# Side-chain requirements of a nanobody against a DUF1573 domain-containing protein

The target was a DUF1573 domain-containing protein from an unclassified Desulfobacter.

Target sequence: MVKIHTNDPVSRVVTVSMSGLVRELARIEPKLISLEGKAGTAVTAQVKIFPVAVPDFNITDTTAKDGKHIDFSLEKQKEGAKPVFLLTVRNKKESPDRFFDIIIMTTDTTPKREIRVRVFGNILP

Starting nanobody (VHH), numbered sequentially along the chain: DVQLVESGGGLVQPGGSLRLSCAASGFTFSTYLMGWFRQAPGKEREFIGAIDSGDGKTYYAVSEKGRFTISRDNSKNTLYLQMNSLRPEDTAVYYCAAVKFNGDFYDDEEYYLYWGQGTLVTVSS

This is the structural model for those sequences.
């Protein structure tokens, strides 16, 4: 019996071998979005989301927890027979600032589960 | 691999003092914002305080009323929490946490990337 427990509230992983299995849905590479660049320039970053859960799932909704300083888009791609999702996040902040947000992606799993990605902004003069 | 390990917890009488330590490895400790959180049985995890990576400025939850002091020793890669005038209400699992990004989000548990396993503090007669 192997239990994997993390105290990270955004990326919790719990494995229970006796009564059921709750596992991470996907591997996220890189694990977070870092938007660093000069104010007034295009500042974007991307992560790939590789589904690991069985059965396969889709991402049906994508939102930002705060949403004030970023735009984002999600593109479904294929690597062989398996989907891969490309999350692109773009800075909208026009002046130097530091900000924090979370992109929340709702899946069609049963029960419905979420994939959450941290976004750190460091917009420089 | 990043690792945070809390120690120094235990049983203490009301009115007593306790010093918790958080040993860090796997990252450049001096460049990280460090935080302390706690979770009492049946309650949400709550912010205690944080210490930034620059000049070592400290931040405390309003509820602590000056009983707790956060410090760091960058030469030993160790974060400390000095707790004085302990009360039964301080009984909780205490966690340290780390994030490289300084900002005004230090009191939001979702901001922190790395977490320790926790150390139990019991304040009881």
């Amino acid at each position: 019996m192997v239990k994997i427990h993390t105290n990270d509230p955004v990326s919790r992983v719990v494995t229970v071998s006796m009564s059921g299995l709750v596992r991470e849905l996907a591997r996220i590479e890189p694990k977070l979005i870092s938007l660093e660049g000069k104010a007034g320039t295009a500042v974007t970053a991307q992560v790939k989301i590789f589904p690991v859960a069985v059965p396969d799932f889709n991402i049906t909704d994508t939102t930002a927890k705060d949403g004030k300083h970023i735009d984002f888009s999600l593109e479904k791609q294929k690597e062989g027979a398996k989907p891969v999702f490309l999350l692109t996040v773009r800075n909208k902040k026009e002046s130097p600032d530091r900000f924090f947000d979370i992109i929340i992606m709702t899946t069609d799993t049963t029960p419905k589960r979420e994939i959450r990605v941290r976004v750190f902004g460091n917009i420089l003069p | 691999d990043v690792q945070l390990v809390e120690s120094g917890g235990g049983l203490v009488q009301p009115g007593g003092s306790l010093r918790l330590s958080c040993a860090a490895s796997g990252f450049t400790f001096s460049t990280y914002l460090m935080g302390w959180f706690r979770q009492a049985p049946g309650k949400e995890r709550e912010f205690i305080g944080a210490i930034d990576s620059g000049d070592g400025k400290t931040y405390y939850a309003v509820s602590e009323k000056g009983r707790f002091t956060i410090s760091r020793d960058n030469s030993k890669n160790t974060l400390y929490l000095q707790m004085n005038s302990l009360r039964p209400e301080d009984t909780a699992v205490y966690y340290c946490a780390a994030v490289k990004f300084n900002g005004d989000f230090y009191d939001d548990e979702e901001y922190y990337l790395y977490w320790g396993q926790g150390t139990l503090v019991t304040v009881s007669s």

All structures and effects on binding described here were computed by a predictive model, and none was measured in the laboratory.

## The C-terminal part of CDR3

The first variant, L113D, replaced a leucine in the binder's third complementarity-determining region (CDR3) that lay against target Leu32, Arg118 and Phe120. It was predicted to bind far worse than the starting design, which remained the running best. The complex could not be modelled reliably. Although an aspartate might in principle pair with target Arg118, the cost of placing a charge beside two hydrophobic side chains probably outweighed any such attraction.

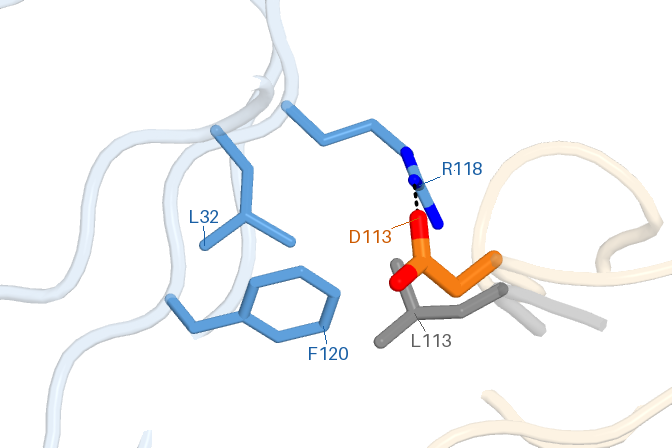
L113D is shown with the old side chain in gray, the new one in orange, and target Leu32, Arg118 and Phe120 in blue. Throughout, dashed lines are the polar contacts of just the one model drawn; some don't hold up in repeat predictions, and the text doesn't count them.

E110D shortened binder Glu110, which formed salt bridges with target Lys65 and Arg116, rested against Pro9, Val10 and Ile102, and made a backbone hydrogen bond to Arg118. Computed binding went down sharply, and the substitution was dropped. No dependable binding geometry emerged. Aspartate keeps the charge but lacks a methylene group, which suggests that the reach of the carboxylate mattered as well as its charge.

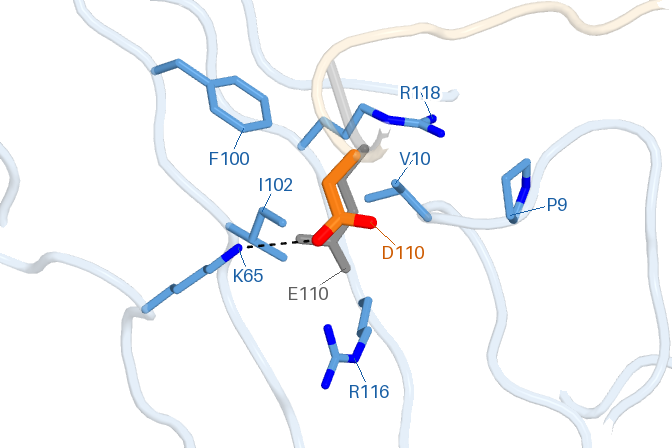
E110D is shown among target Pro9, Val10, Lys65, Phe100, Ile102, Arg116 and Arg118.

## CDR3 opposite target Arg98 and Phe120

N102E introduced a negative charge at binder Asn102, which only grazed target Arg98. This variant was predicted to bind better and became the running best. The new Glu102 made a backbone hydrogen bond to Arg98. Since no salt bridge appeared, the gain may have come from a better-seated loop, perhaps helped by longer-range attraction to the arginine.

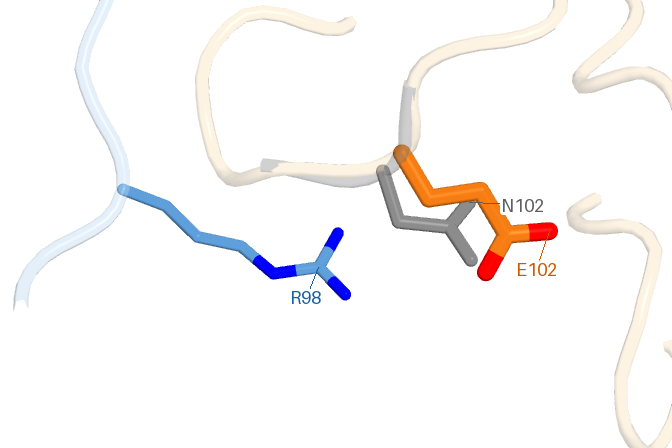
N102E is shown beside target Arg98.

On the N102E background, V99M lengthened binder Val99, which sat against the ring of target Phe120. The substitution was computed to be strongly unfavorable and was not kept. The nanobody could no longer be placed with confidence. Methionine is also hydrophobic, but its long, flexible chain may not have fitted a space suited to a compact valine.

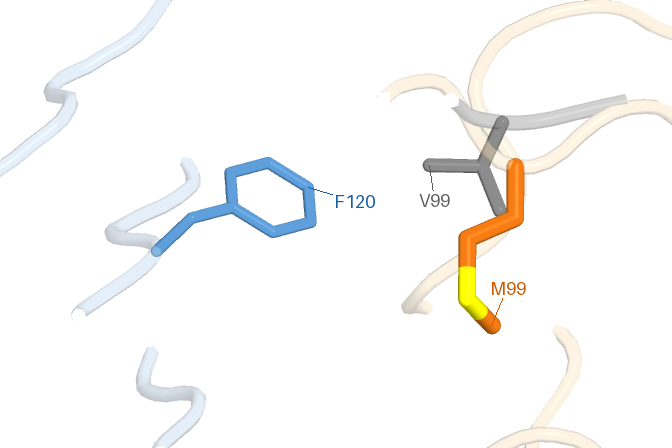
V99M is laid onto the earlier design's pose, next to target Phe120.

G103R put a long, basic side chain on binder Gly103, which had made only marginal contact with target Arg98. Computed binding went down relative to the running best, and the glycine stayed. The resulting model was too uncertain to assign contacts, but repulsion between the new arginine and target Arg98 is a plausible cause.

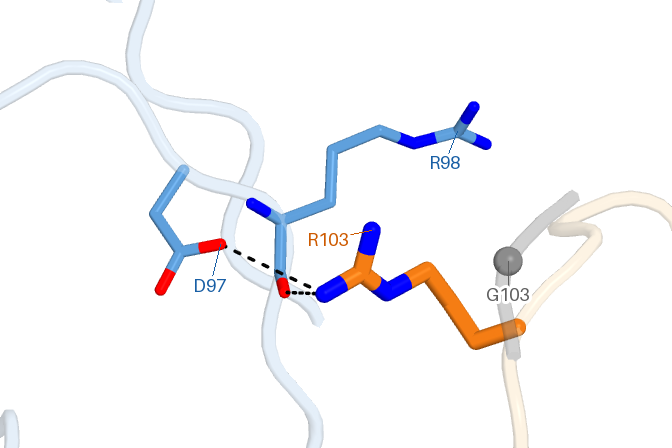
G103R is shown with target Asp97 and Arg98.

V99I added a single methylene group to the binder valine that touched target Phe120, while preserving its beta branching. The variant was predicted to bind far worse and was discarded. It yielded no trustworthy arrangement of the two proteins. Taken with V99M, this implied that position 99 had little room for a larger side chain, however similar its chemistry.

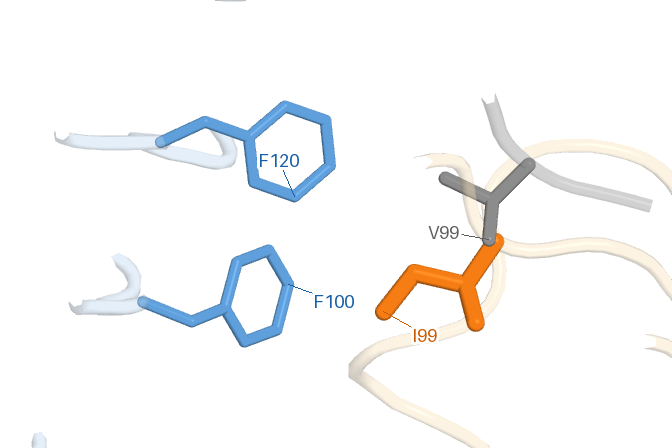
V99I is shown with target Phe100 and Phe120.

## Charged and aromatic contacts along CDR3

E110V exchanged the binder glutamate that bridged target Lys65 and Arg116 for a small hydrophobic residue. In the running best, that glutamate also touched target Pro9, Val10, Phe100 and Ile102 and retained its backbone bond to Arg118. Computed binding fell steeply, so Glu110 was kept. No reliable complex was obtained. Valine might suit the nonpolar neighbors, but it cannot form salt bridges, and their loss probably dominated.

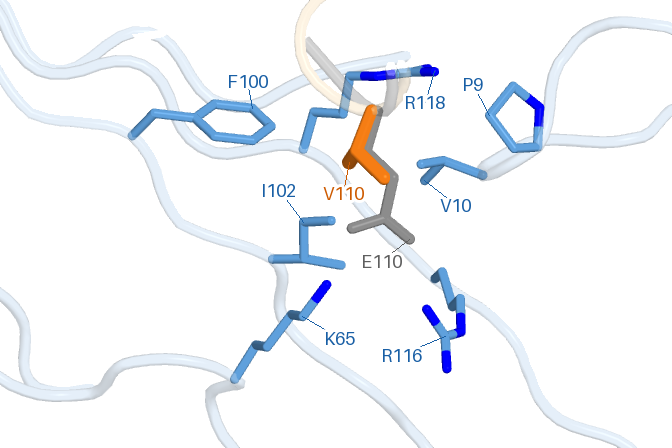
E110V is laid onto the earlier design's pose, among target Pro9, Val10, Lys65, Phe100, Ile102, Arg116 and Arg118.

F101L removed the ring of binder Phe101, which leaned on target Leu32 and Phe120. This was computed to be highly unfavorable, leaving the running best unchanged. The variant's position on the target was uncertain. Leucine offers less surface and no flat aromatic face, so hydrophobicity alone was apparently insufficient beside target Phe120.

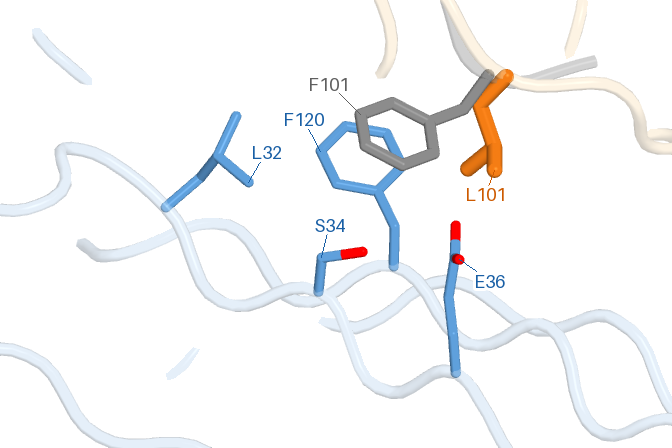
F101L is laid onto the earlier design's pose, with target Leu32, Ser34, Glu36 and Phe120.

G103A added a methyl group to the binder glycine at the fringe of target Arg98. Predicted binding was essentially unchanged, and the substitution was not carried forward. Ala103 made no consistent contact with the target. Nearby, binder Glu102 traded its backbone bond to Arg98 for a packing contact, and binder Asp104 gained a salt bridge to the same arginine, while binder Leu113 lost touch with target Phe120. These gains and losses may have roughly cancelled.

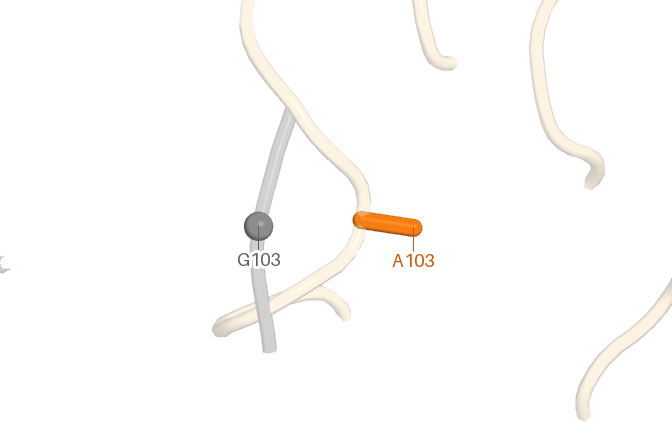
G103A is shown with no target residue close enough to be drawn.

Y111R replaced binder Tyr111, which lay against target Phe100 and Phe120, with a positively charged residue. The variant was predicted to bind worse and was set aside. Arg111 still reached Phe100 but no longer Phe120. Binder Asp108 gained a salt bridge to target Lys65, whereas binder Glu102 lost its backbone bond to target Arg98. The added ion pair apparently did not make up for this and for the poorer coverage of the aromatic surface.

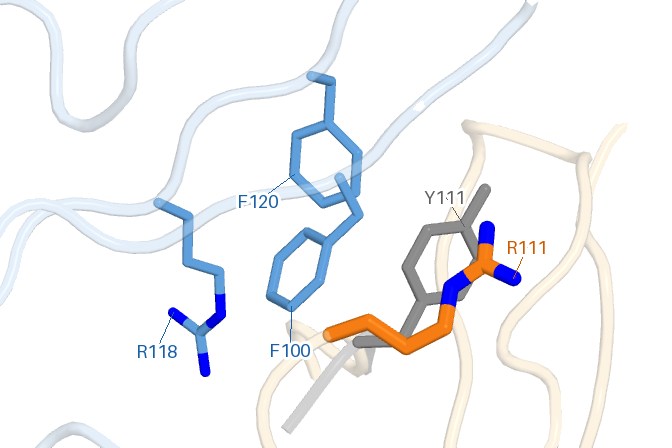
Y111R is shown with target Phe100, Arg118 and Phe120.

E102W placed a bulky indole at binder position 102, where the glutamate had a backbone hydrogen bond with target Arg98. Computed binding dropped by a large margin, and Glu102 was retained. The prediction did not settle on a credible complex. Because both asparagine and glutamate fared better, the position probably preferred a smaller, polar side chain.

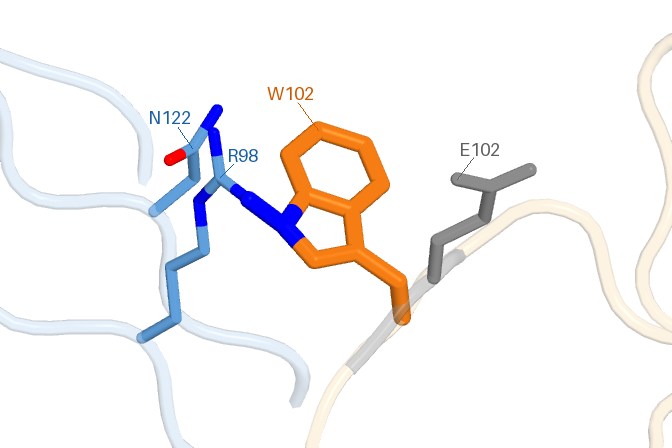
E102W is shown with target Arg98 and Asn122.

Y111M offered target Phe100 and Phe120 a flexible, uncharged chain in place of the binder tyrosine that had touched both. The substitution was computed to be unfavorable and was not adopted. Met111 kept both contacts. Binder Phe101 lost target Leu32 while gaining target Arg98 and Phe99, and binder Asp108 paired with target Lys65. These contacts do not readily explain the decline, although the arginine and methionine results together hint that a rigid ring fitted this site better.

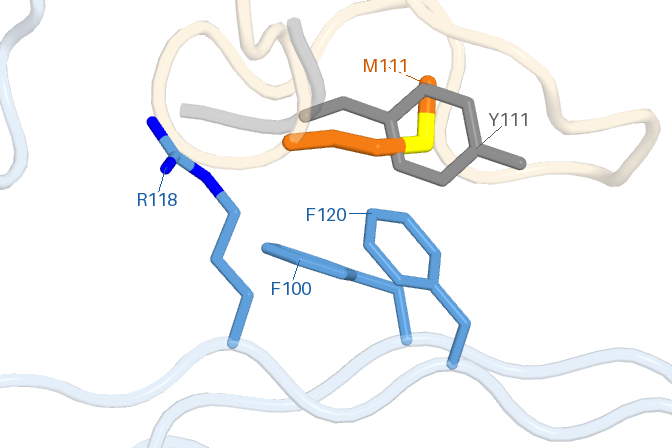
Y111M is shown with target Phe100, Arg118 and Phe120.

## The target's aromatic face and its basic flanks

G103F introduced an aromatic ring at binder Gly103, which had scarcely reached target Arg98. Computed binding went up, making N102E+G103F the running best. Phe103 settled against target Arg98, Phe120 and Gly121, although binder Glu102 lost its backbone bond to Arg98. The ring probably covered surface that alanine was too short to reach, without the like charge that arginine had brought.

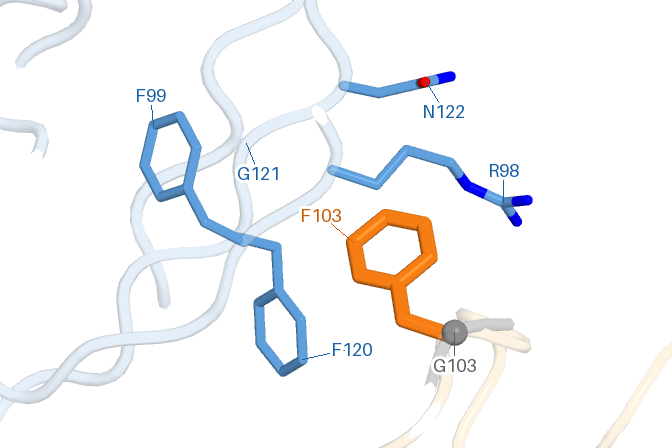
G103F is shown with target Arg98, Phe99, Phe120, Gly121 and Asn122.

Y111R was then made on this new background, in which binder Tyr111 still contacted target Phe100 and Phe120. It was predicted to bind far worse than the running best, and the tyrosine remained. This time no convincing bound structure was found. The added ring at binder position 103 therefore did not seem to make the one at 111 dispensable, even though both touched target Phe120.

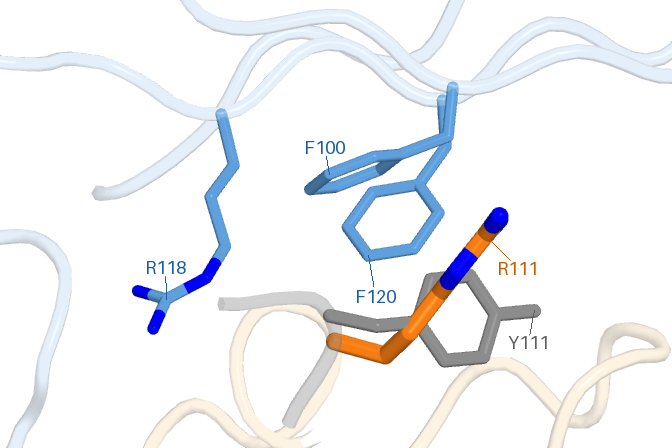
Y111R is shown on the Phe103-containing binder, with target Phe100, Arg118 and Phe120.

E110A truncated the binder glutamate that paired with target Lys65 and Arg116 and lay against Pro9, Val10 and Ile102. Computed binding went down, and the variant was rejected. The nanobody adopted a different pose, in which Ala110 touched target Ile102 and Arg116 and kept the backbone bond to Arg118. The salt bridges and this residue's contacts with Pro9 and Val10 were gone. As with aspartate and valine, the likely deficit was the lack of a negative charge on a sufficiently long side chain.

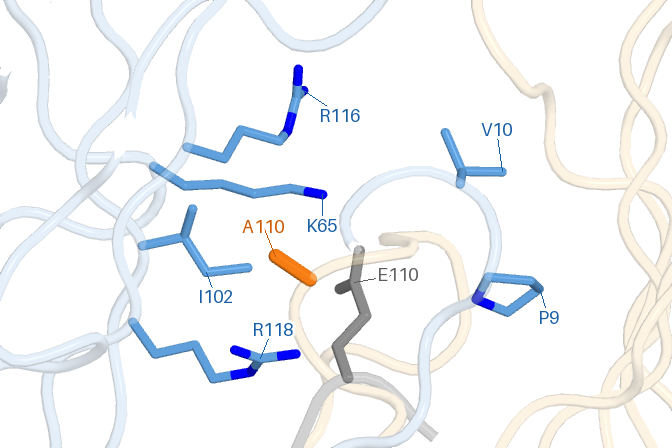
E110A is shown among target Pro9, Val10, Lys65, Ile102, Arg116 and Arg118.

## The target strand at Phe99 and Phe100

F105L substituted an aliphatic side chain for binder Phe105, which rested on target Phe99 and Phe100. The change was computed to be strongly unfavorable and was not carried forward. Its contacts could not be established with any certainty. Leucine may have been too small, or poorly shaped, to reproduce the broad contact of a ring with this strand.

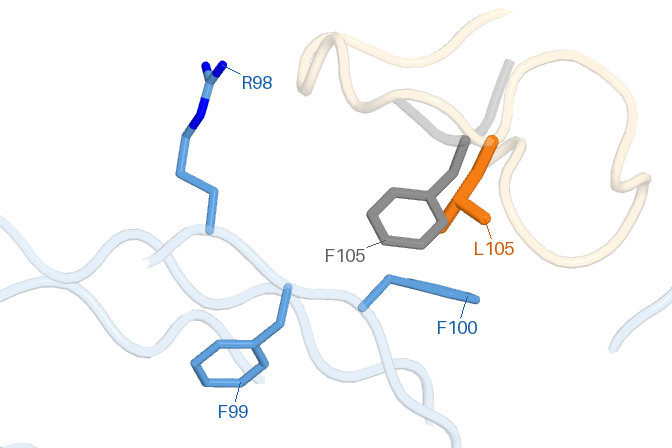
F105L is shown with target Arg98, Phe99 and Phe100.

F105I placed a beta-branched residue at the same binder position, again replacing the ring that met target Phe99 and Phe100. The variant was predicted to bind far worse, so the running best stood. It too lacked a well-defined binding mode. Similar results for two isomers pointed to the missing ring, more than the branching pattern, as the likely cause.

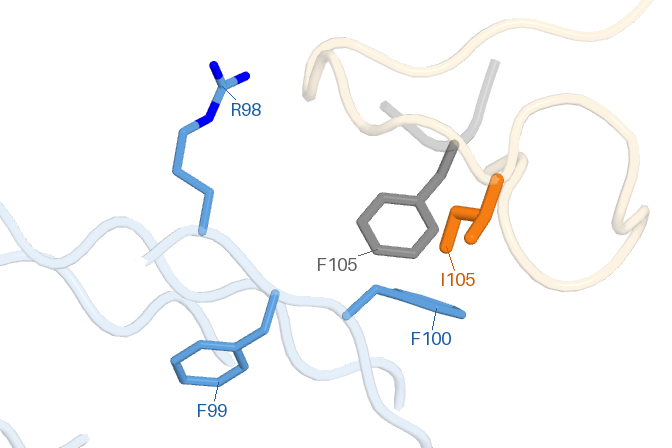
F105I is shown with target Arg98, Phe99 and Phe100.

F105Y added a hydroxyl group to the binder ring lying on target Phe99 and Phe100. The substitution was computed to be favorable and entered the running best. Tyr105 preserved both contacts and formed a hydrogen bond to the backbone of target Phe100. The gain plausibly arose because tyrosine supplied a polar partner for the strand while keeping the aromatic surface that leucine and isoleucine lacked.

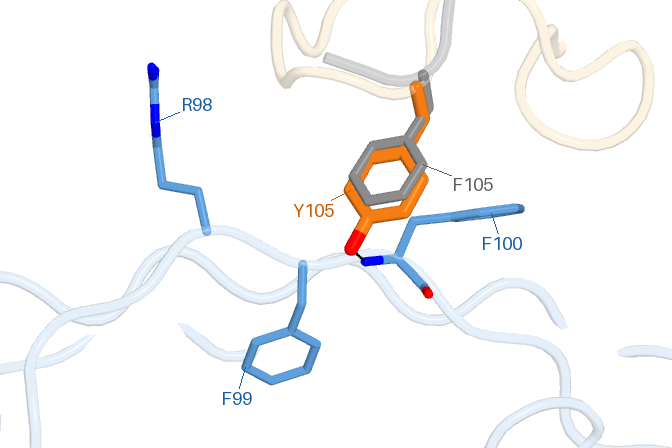
F105Y is shown with target Arg98, Phe99 and Phe100.

## The interface as a whole

The best design overall was N102E+G103F+F105Y. It was predicted to bind far better than the starting nanobody, although its interface was modelled with only moderate confidence.

Final sequence: DVQLVESGGGLVQPGGSLRLSCAASGFTFSTYLMGWFRQAPGKEREFIGAIDSGDGKTYYAVSEKGRFTISRDNSKNTLYLQMNSLRPEDTAVYYCAAVKFEFDYYDDEEYYLYWGQGTLVTVSS

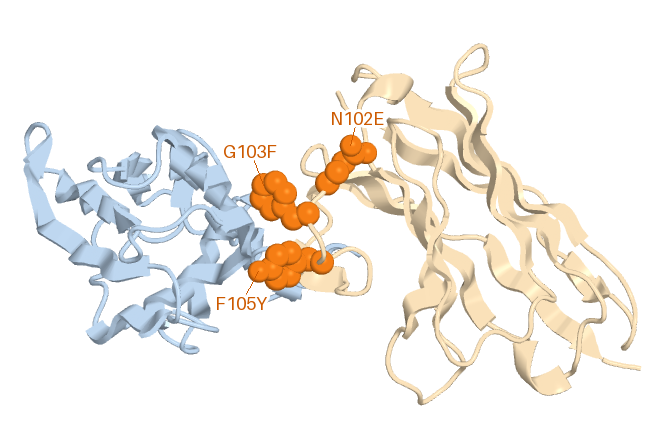
The whole final complex is shown with the target in pale blue, the binder in pale orange, and the side chains that differ from the start as orange spheres.

The predictions favored a CDR3 that covered the target's Phe99, Phe100 and Phe120 with aromatic rings. On the binder, this meant phenylalanine at 101 and 103, tyrosine at 111, and a tyrosine at 105 that could also hydrogen-bond to the target backbone. A compact valine at 99 and a hydrophobic leucine at 113 completed the packing around target Phe120. Among the polar binder positions, 110 called for a glutamate, able to reach target Lys65 and Arg116, and glutamate was also the best residue tried at 102, near target Arg98.

Other modelled contacts were never varied, so their importance remained untested. Binder Glu109 touched target Pro9, binder Tyr112 made a backbone hydrogen bond to target Arg118, and the nanobody's framework residues Arg45, Tyr95, Trp115 and Gly116 engaged the target loop from Asn7 to Pro9.

The computed outcomes argued against enlarging binder position 99, shortening or neutralizing 110, and replacing the rings at 101, 105 or 111 with non-aromatic side chains. They also disfavored tryptophan at 102, arginine at 103 and aspartate at 113. Even conservative substitutions such as V99I and E110D carried large predicted penalties. Computed binding improved where a lightly engaged position gained a suitable side chain, or where an existing ring gained a hydrogen bond without giving up its packing.